Mutating an antibody Fv against ribosomal protein L17

The target is 50S ribosomal protein L17 from an Elusimicrobiota bacterium: MIKTYARRKLGVRPAHRRMMLRQLATHLVQHERITTTTPRAKELKAYVERMISTLKNLDNPALLARATSRWLAPNGLKAEKKFRDTVLPRYKARNGGYLRVLALPPRFCDQAKLSRIEFLS

The starting Fv, with each chain numbered sequentially, is: VH: EVQLLESGPELVRLGASVKVSCKASGYNIAEYAMYWVKQSHGKSLEWIGYIYLKLDIISYNQKFKGKATLTVDKSSSTAFMHLNSLTSEDSAVYYCARGGVEPGKGKPRAYWGQGTSVTVSS VL: DIVMTQAAPSVPVTPGESVSISCRSSKSLLDYDGDSQLYWFLQRPGQSPQLLIYRASNRASGVPDRFSGSGSGTAFTLRISKVEAEDVGVYYCMQDLEDPSTFGGGTKLDVK

Modelled complex:
Amino acid sequence: MIKTYARRKLGVRPAHRRMMLRQLATHLVQHERITTTTPRAKELKAYVERMISTLKNLDNPALLARATSRWLAPNGLKAEKKFRDTVLPRYKARNGGYLRVLALPPRFCDQAKLSRIEFLS
Amino acid sequence: EVQLLESGPELVRLGASVKVSCKASGYNIAEYAMYWVKQSHGKSLEWIGYIYLKLDIISYNQKFKGKATLTVDKSSSTAFMHLNSLTSEDSAVYYCARGGVEPGKGKPRAYWGQGTSVTVSS
Amino acid sequence: DIVMTQAAPSVPVTPGESVSISCRSSKSLLDYDGDSQLYWFLQRPGQSPQLLIYRASNRASGVPDRFSGSGSGTAFTLRISKVEAEDVGVYYCMQDLEDPSTFGGGTKLDVK
Repeated sequence: MIKTYARRKLGVRPAHRRMMLRQLATHLVQHERITTTTPRAKELKAYVERMISTLKNLDNPALLARATSRWLAPNGLKAEKKFRDTVLPRYKARNGGYLRVLALPPRFCDQAKLSRIEFLS
Repeated sequence: EVQLLESGPELVRLGASVKVSCKASGYNIAEYAMYWVKQSHGKSLEWIGYIYLKLDIISYNQKFKGKATLTVDKSSSTAFMHLNSLTSEDSAVYYCARGGVEPGKGKPRAYWGQGTSVTVSS
Repeated sequence: DIVMTQAAPSVPVTPGESVSISCRSSKSLLDYDGDSQLYWFLQRPGQSPQLLIYRASNRASGVPDRFSGSGSGTAFTLRISKVEAEDVGVYYCMQDLEDPSTFGGGTKLDVK
């Protein structure tokens, strides 16, 4: 195994990728299911499942609100509220298995590999 | 070369059923989703749904759930759309279509059947 | 469902002139990856639809340079420069952002 830890000049790539995940997570929370490219859907699944596992037992409302905002996009106040009030309670008693990724056919007219990512009920 | 050949025109009675076929040649029908589209006379196009054997997915536009049933016979390389309980609103031209890009090809293009006219008479 | 609107049901044009066809959507067609999922089709008389433009601005295989697409979000334009007699037909915009995909009502190009 060869691990390559390339230092990132100016840190732009990791920050851009993190902001992408925050945006996608915000959309996922708001809509309960979204479509994106298969690689992004798989990465988003890991990201949001970690978010849920980290936050689901945090009972202090002010601490939970602050922690939630770090995982979602800065302008995602509706999604933050929905996450705290609807999504987290759904999974309080469950350990893992919050999301699924379903492969989709490519869009009719192009070649992007697509997946739907959605919360399990 | 990819071709989609649909069955011929159908004249059917109110309340009856019809099955439209779409024979695919030039590719493996299981590798691409087959879409179905309705076009009523003088009106726009509506997606009915698609069937995608590679992922074992059948998806319907909610408007057509219970009206249309999509199947594929791999051995004959033929897709089918079954319409039940026909009314005058079902009179239309029906297209099958395959999208996507051939492996190793450049820009996307879509392949369409020639259309099947279904006329529902009283 | 996303409603696609083509306000002009027909546009008269003289061969050699340029024309623009407009399309609007009821919500942004920007996908979560930053692409506008808007497509243009031509249906010539008696024929099946033909893909012209994918993802708002990219010409499909075999489509002449005189066809171009522009726009983003909720407002889109198909431009045809130097219209030819073979360009006659109905032009449809279509969104493929959300199931079910939906088409506009069409704009007939009426070549004089």

All structures and binding effects here are computed rather than measured, and the predictions may be mistaken.

The first candidate carries heavy P108I, in CDR-H3, and its predicted affinity increases. Heavy Pro108 lies against Cys109 and Asp110 in a loop of the target, and isoleucine keeps both partners. Its branched hydrocarbon side chain may fit that surface better, or removing the proline ring may let the backbone relax. In CDR-H2, heavy Leu55 and Ile57 also gain contact with target Pro105. This candidate becomes the baseline.

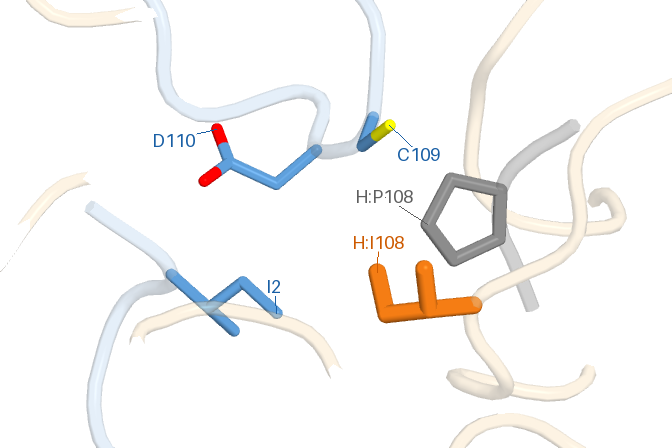
Heavy P108I near target Ile2, Cys109 and Asp110, with the old side chain in gray, the new one in orange and target residues in blue. Here and below, any dashes link polar atoms that lie close in one sampled model; only those that persist from model to model count as bonds in the text.

Heavy A110V + light S36N ranks better than that baseline. Heavy Ala110, in CDR-H3, touches target Phe108, while the larger valine reaches Cys109 as well. Light residue 36, in CDR-L1, has no lasting contact as either serine or asparagine. The surrounding interface shifts: light Met94 meets target Phe108, and light Asp96 gains packing against Phe108 and a hydrogen bond to the Cys109 backbone. Meanwhile heavy Leu55, heavy Val101 and light Phe41 lose contact with target Pro105, Gln111 and Phe108, respectively. Better nonpolar filling by valine is a plausible explanation, although the two mutations are not tested separately. Both are carried forward.

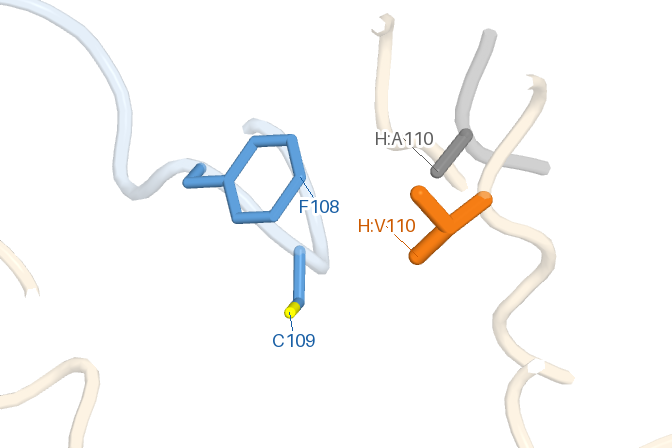
Heavy A110V beside target Phe108 and Cys109.

With heavy L55Y + G99V, predicted affinity decreases sharply. In the baseline, heavy Leu55 only grazes target Ala103 and Leu104, while heavy Gly99 in CDR-H3 forms a backbone-to-backbone hydrogen bond with target Phe108. The mutant cannot be placed reliably on the target, so its contacts are unknown. Valine may crowd a spot where two backbones approach closely, but the bulky tyrosine could also contribute. The baseline stays.

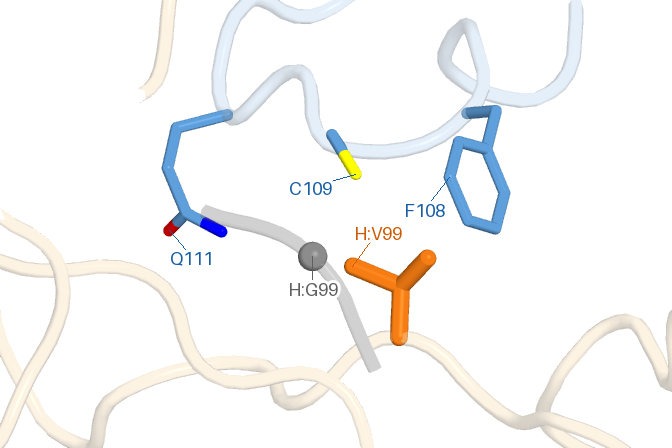
Heavy G99V with target Phe108, Cys109 and Gln111.

Heavy G100H, one position further along CDR-H3, is predicted to weaken binding. The backbone of heavy Gly100 hydrogen-bonds to that of target Cys109. Histidine loses this bond and merely brushes target Cys109 and Gln111, and heavy Ile108 also loses its hold on Cys109. Glycine has no side chain and can adopt backbone angles that are difficult for other residues, which probably lets the two loops meet. The mutation is dropped.

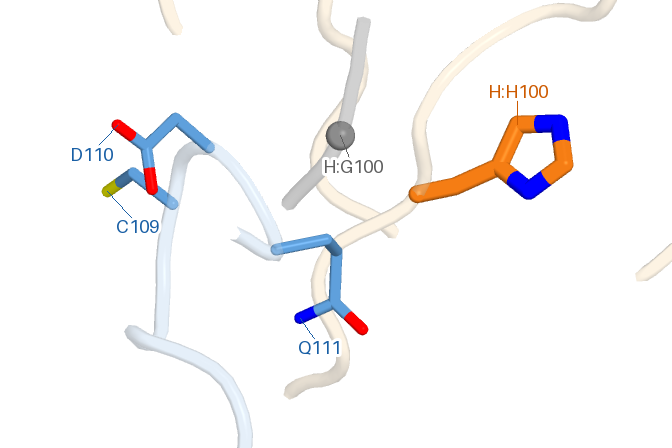
Heavy G100H with target Cys109, Asp110 and Gln111.

The modelled interaction gets weaker with heavy Y52H + G100K. In CDR-H2, heavy Tyr52 rests against target Pro106, a common pairing of aromatic and proline rings, whereas the smaller histidine hardly reaches it. Heavy Lys100 lacks the backbone bond to target Cys109 and forms no salt bridge with nearby Asp110, although heavy Val101 now touches that aspartate. The result agrees with a preference for glycine at heavy 100, but either mutation could be costly. Neither is kept.

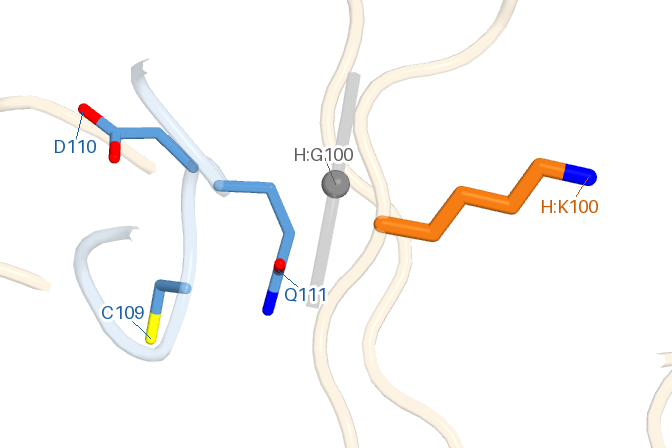
Heavy G100K with target Cys109, Asp110 and Gln111.

Light Y32D, in CDR-L1, leaves predicted affinity about the same. Light Tyr32 lies across target His27 and His31, in a helix, and Ile34, in a strand. Aspartate keeps Ile34, gives up the histidines and gains a hydrogen bond to the backbone of target Thr35. Its neighbor, light Asp33, stops packing against target Arg40. The new polar bond may roughly offset the lost packing, so an aromatic ring does not appear essential here. The baseline retains tyrosine.

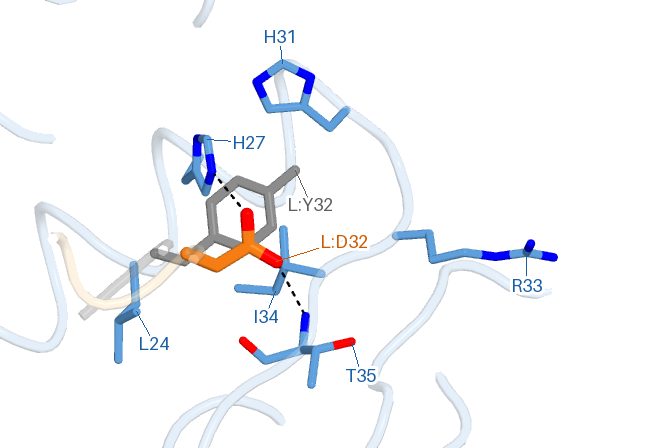
Light Y32D among target Leu24, His27, His31, Arg33, Ile34 and Thr35.

Heavy L55M + light Y32T ranks far worse. Methionine settles more fully against target Ala103 and Leu104 than heavy Leu55 does. Light Thr32 bonds to the target Thr35 backbone, as aspartate does, but loses all the packing of tyrosine, including that on Ile34. Losing Ile34 or lacking the charge of aspartate might matter, yet these contacts do not clearly explain so large a drop, and methionine may share the responsibility. The pair is set aside.

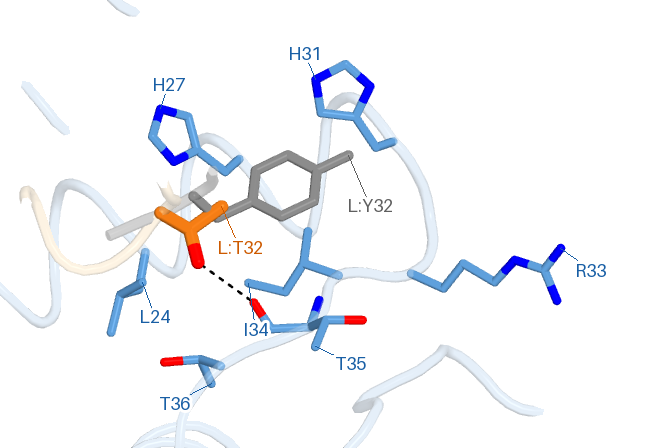
Light Y32T among target Leu24, His27, His31 and Arg33 through Thr36.

Heavy Y32H + light D96Y is expected to hurt considerably. Heavy Tyr32, in CDR-H1, contacts target Gln111. Light Asp96, in CDR-L3, sits against target Arg107 and Phe108 and hydrogen-bonds to the backbone of Phe108 and Cys109. No dependable arrangement of the complex emerges after mutation. A small carboxylate is well suited to accepting bonds from backbone amides, and a large tyrosine is unlikely to reproduce that geometry. This makes light D96Y the likelier cause, though it is not isolated. The baseline is unchanged.

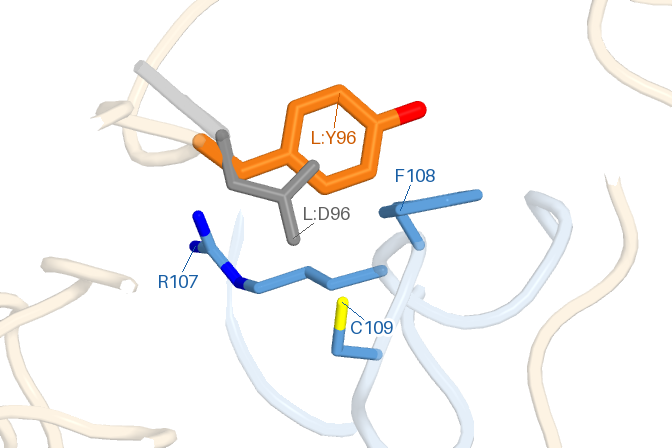
Light D96Y with target Arg107, Phe108 and Cys109.

For heavy I57M + light Q37D, the modelled interaction gets much weaker. Methionine preserves the contact of heavy Ile57 with target Pro105. In CDR-L1, light Gln37 lies against target Arg107, and aspartate replaces that packing with a salt bridge. These contacts look reasonable and do not explain the result. An added charge pair evidently does not guarantee a better prediction, and both mutations are discarded.

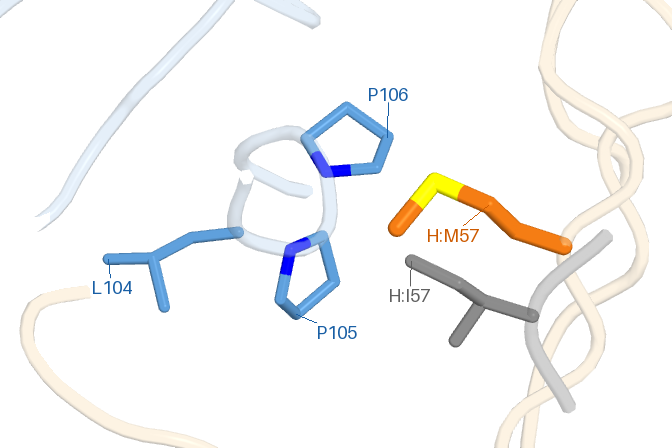
Heavy I57M with target Leu104, Pro105 and Pro106.

Combining heavy G100M + light Y32Q is predicted to weaken binding greatly. The mutations alter both the glycine that bonds to target Cys109 and the tyrosine that covers target His27, His31 and Ile34, and the position of the Fv becomes uncertain. Methionine may obstruct the backbone approach, as histidine and lysine seem to, while the share due to glutamine is unknown. The baseline stands.

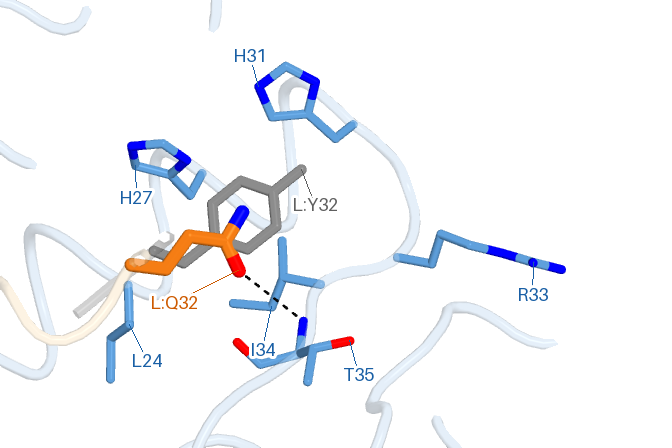
Light Y32Q among target Leu24, His27, His31, Arg33, Ile34 and Thr35.

Light Q37Y on its own ranks far worse. Where light Gln37 sits against target Arg107, the tyrosine variant yields no trustworthy model of the complex. Aromatic rings often stack well with arginine, but this site may lack room for one. Together with the aspartate candidate, the result suggests that the length and neutral amide of glutamine suit the position. Glutamine remains.

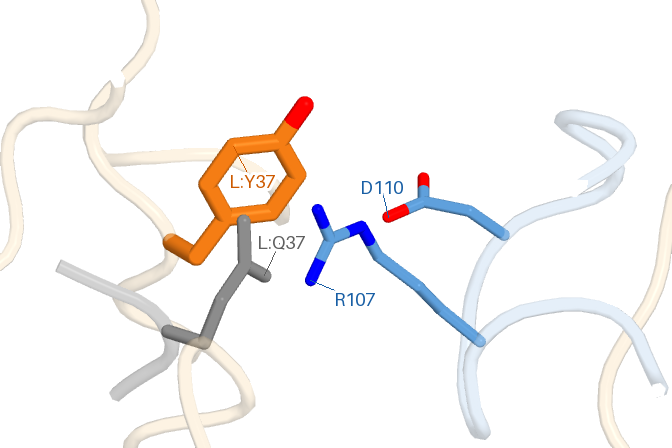
Light Q37Y near target Arg107 and Asp110.

Predicted affinity decreases steeply with heavy L55I + light Y32G. Isoleucine moves the branch point of a side chain that only skims target Ala103 and Leu104. Glycine removes the whole side chain facing target His27, His31 and Ile34 and may loosen CDR-L1. The complex is too uncertain for new contacts to be read. The glycine is the more drastic change, but every candidate that alters heavy Leu55 also ranks far worse, so the cause is unresolved. Neither mutation is retained.

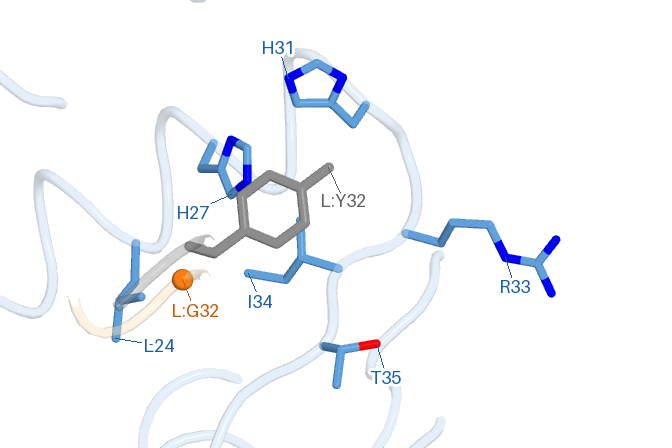
Light Y32G among target Leu24, His27, His31, Arg33, Ile34 and Thr35.

With heavy Y35L + K105T, the modelled interaction gets stronger. Heavy Tyr35, in CDR-H1, contacts target Phe108 and hydrogen-bonds to the backbone of target Pro106. Leucine gives up the bond but keeps Phe108, and light Asp96 gains packing against target Cys109. Heavy residue 105, in CDR-H3, has no persistent contact before or after. A smaller nonpolar neighbor may let Phe108 seat more comfortably, although removing the lysine could act through loop shape or reduced positive charge near a basic target. The pair enters the baseline.

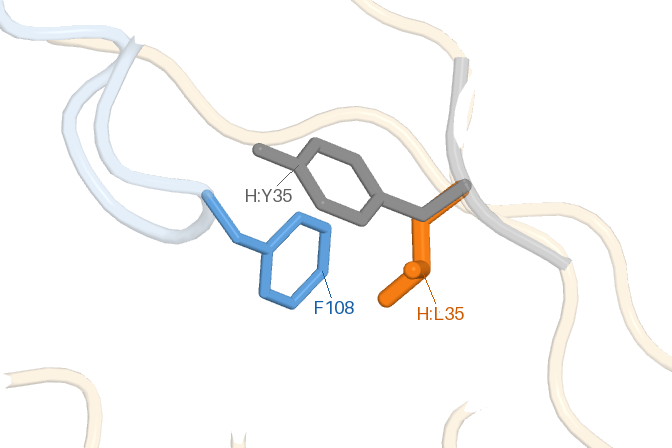
Heavy Y35L beside target Phe108, with the previous binder superimposed on the new pose.

Heavy G104E + R109K, both in CDR-H3, ranks about level with the updated baseline. Heavy residue 104 stays clear of steady contact as glycine or glutamate, and heavy Lys109 touches target Cys109 as lightly as arginine does. A peripheral substitution and a charge-preserving swap plausibly leave the interface much as it is. They are not adopted.

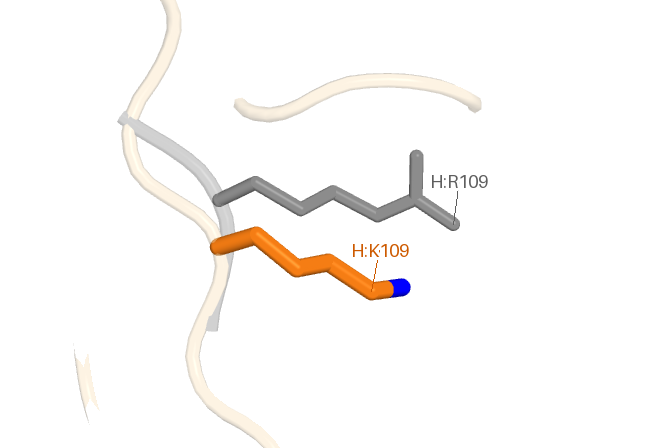
Heavy R109K, with no target residue near enough to be drawn.

The best design overall carries heavy Y35L + K105T + P108I + A110V and light S36N. It ranks far better than the start, and its interface is predicted with moderate confidence.

Its sequence is: VH: EVQLLESGPELVRLGASVKVSCKASGYNIAEYAMLWVKQSHGKSLEWIGYIYLKLDIISYNQKFKGKATLTVDKSSSTAFMHLNSLTSEDSAVYYCARGGVEPGTGKIRVYWGQGTSVTVSS VL: DIVMTQAAPSVPVTPGESVSISCRSSKSLLDYDGDNQLYWFLQRPGQSPQLLIYRASNRASGVPDRFSGSGSGTAFTLRISKVEAEDVGVYYCMQDLEDPSTFGGGTKLDVK

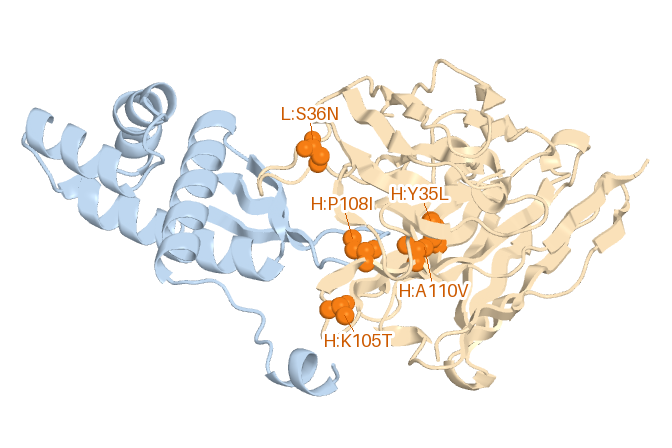
The final complex, with the target in pale blue, the binder in pale orange and side chains that differ from the start as orange spheres.

The predictions favor a binder that grips the target loop from Pro105 to Gln111. Around target Phe108 and Cys109 they favor small to medium nonpolar side chains, here heavy Leu35, Ala97, Ile108 and Val110 and light Met94. Close approach to the loop backbone appears to call for glycine at heavy 100, probably also at heavy 99, and for a compact hydrogen-bond acceptor such as light Asp96. Heavy Tyr50, Tyr52 and Ile57 supply aromatic and aliphatic cover for the target prolines, while light Gln37 meets target Arg107. Salt bridges join light Arg55 to target Asp110 and light Asp33 to target Arg40, though neither is tested by mutation. Beside target Ile34, light 32 is modelled about equally well as tyrosine or aspartate.

The predictions argue against adding a side chain at heavy 100 or a ring at light 37. With less certainty, because the mutations come in pairs, they also discourage bulk at heavy 99 or light 96, aspartate at light 37, threonine, glutamine or glycine at light 32, and replacing heavy Tyr52 or Leu55.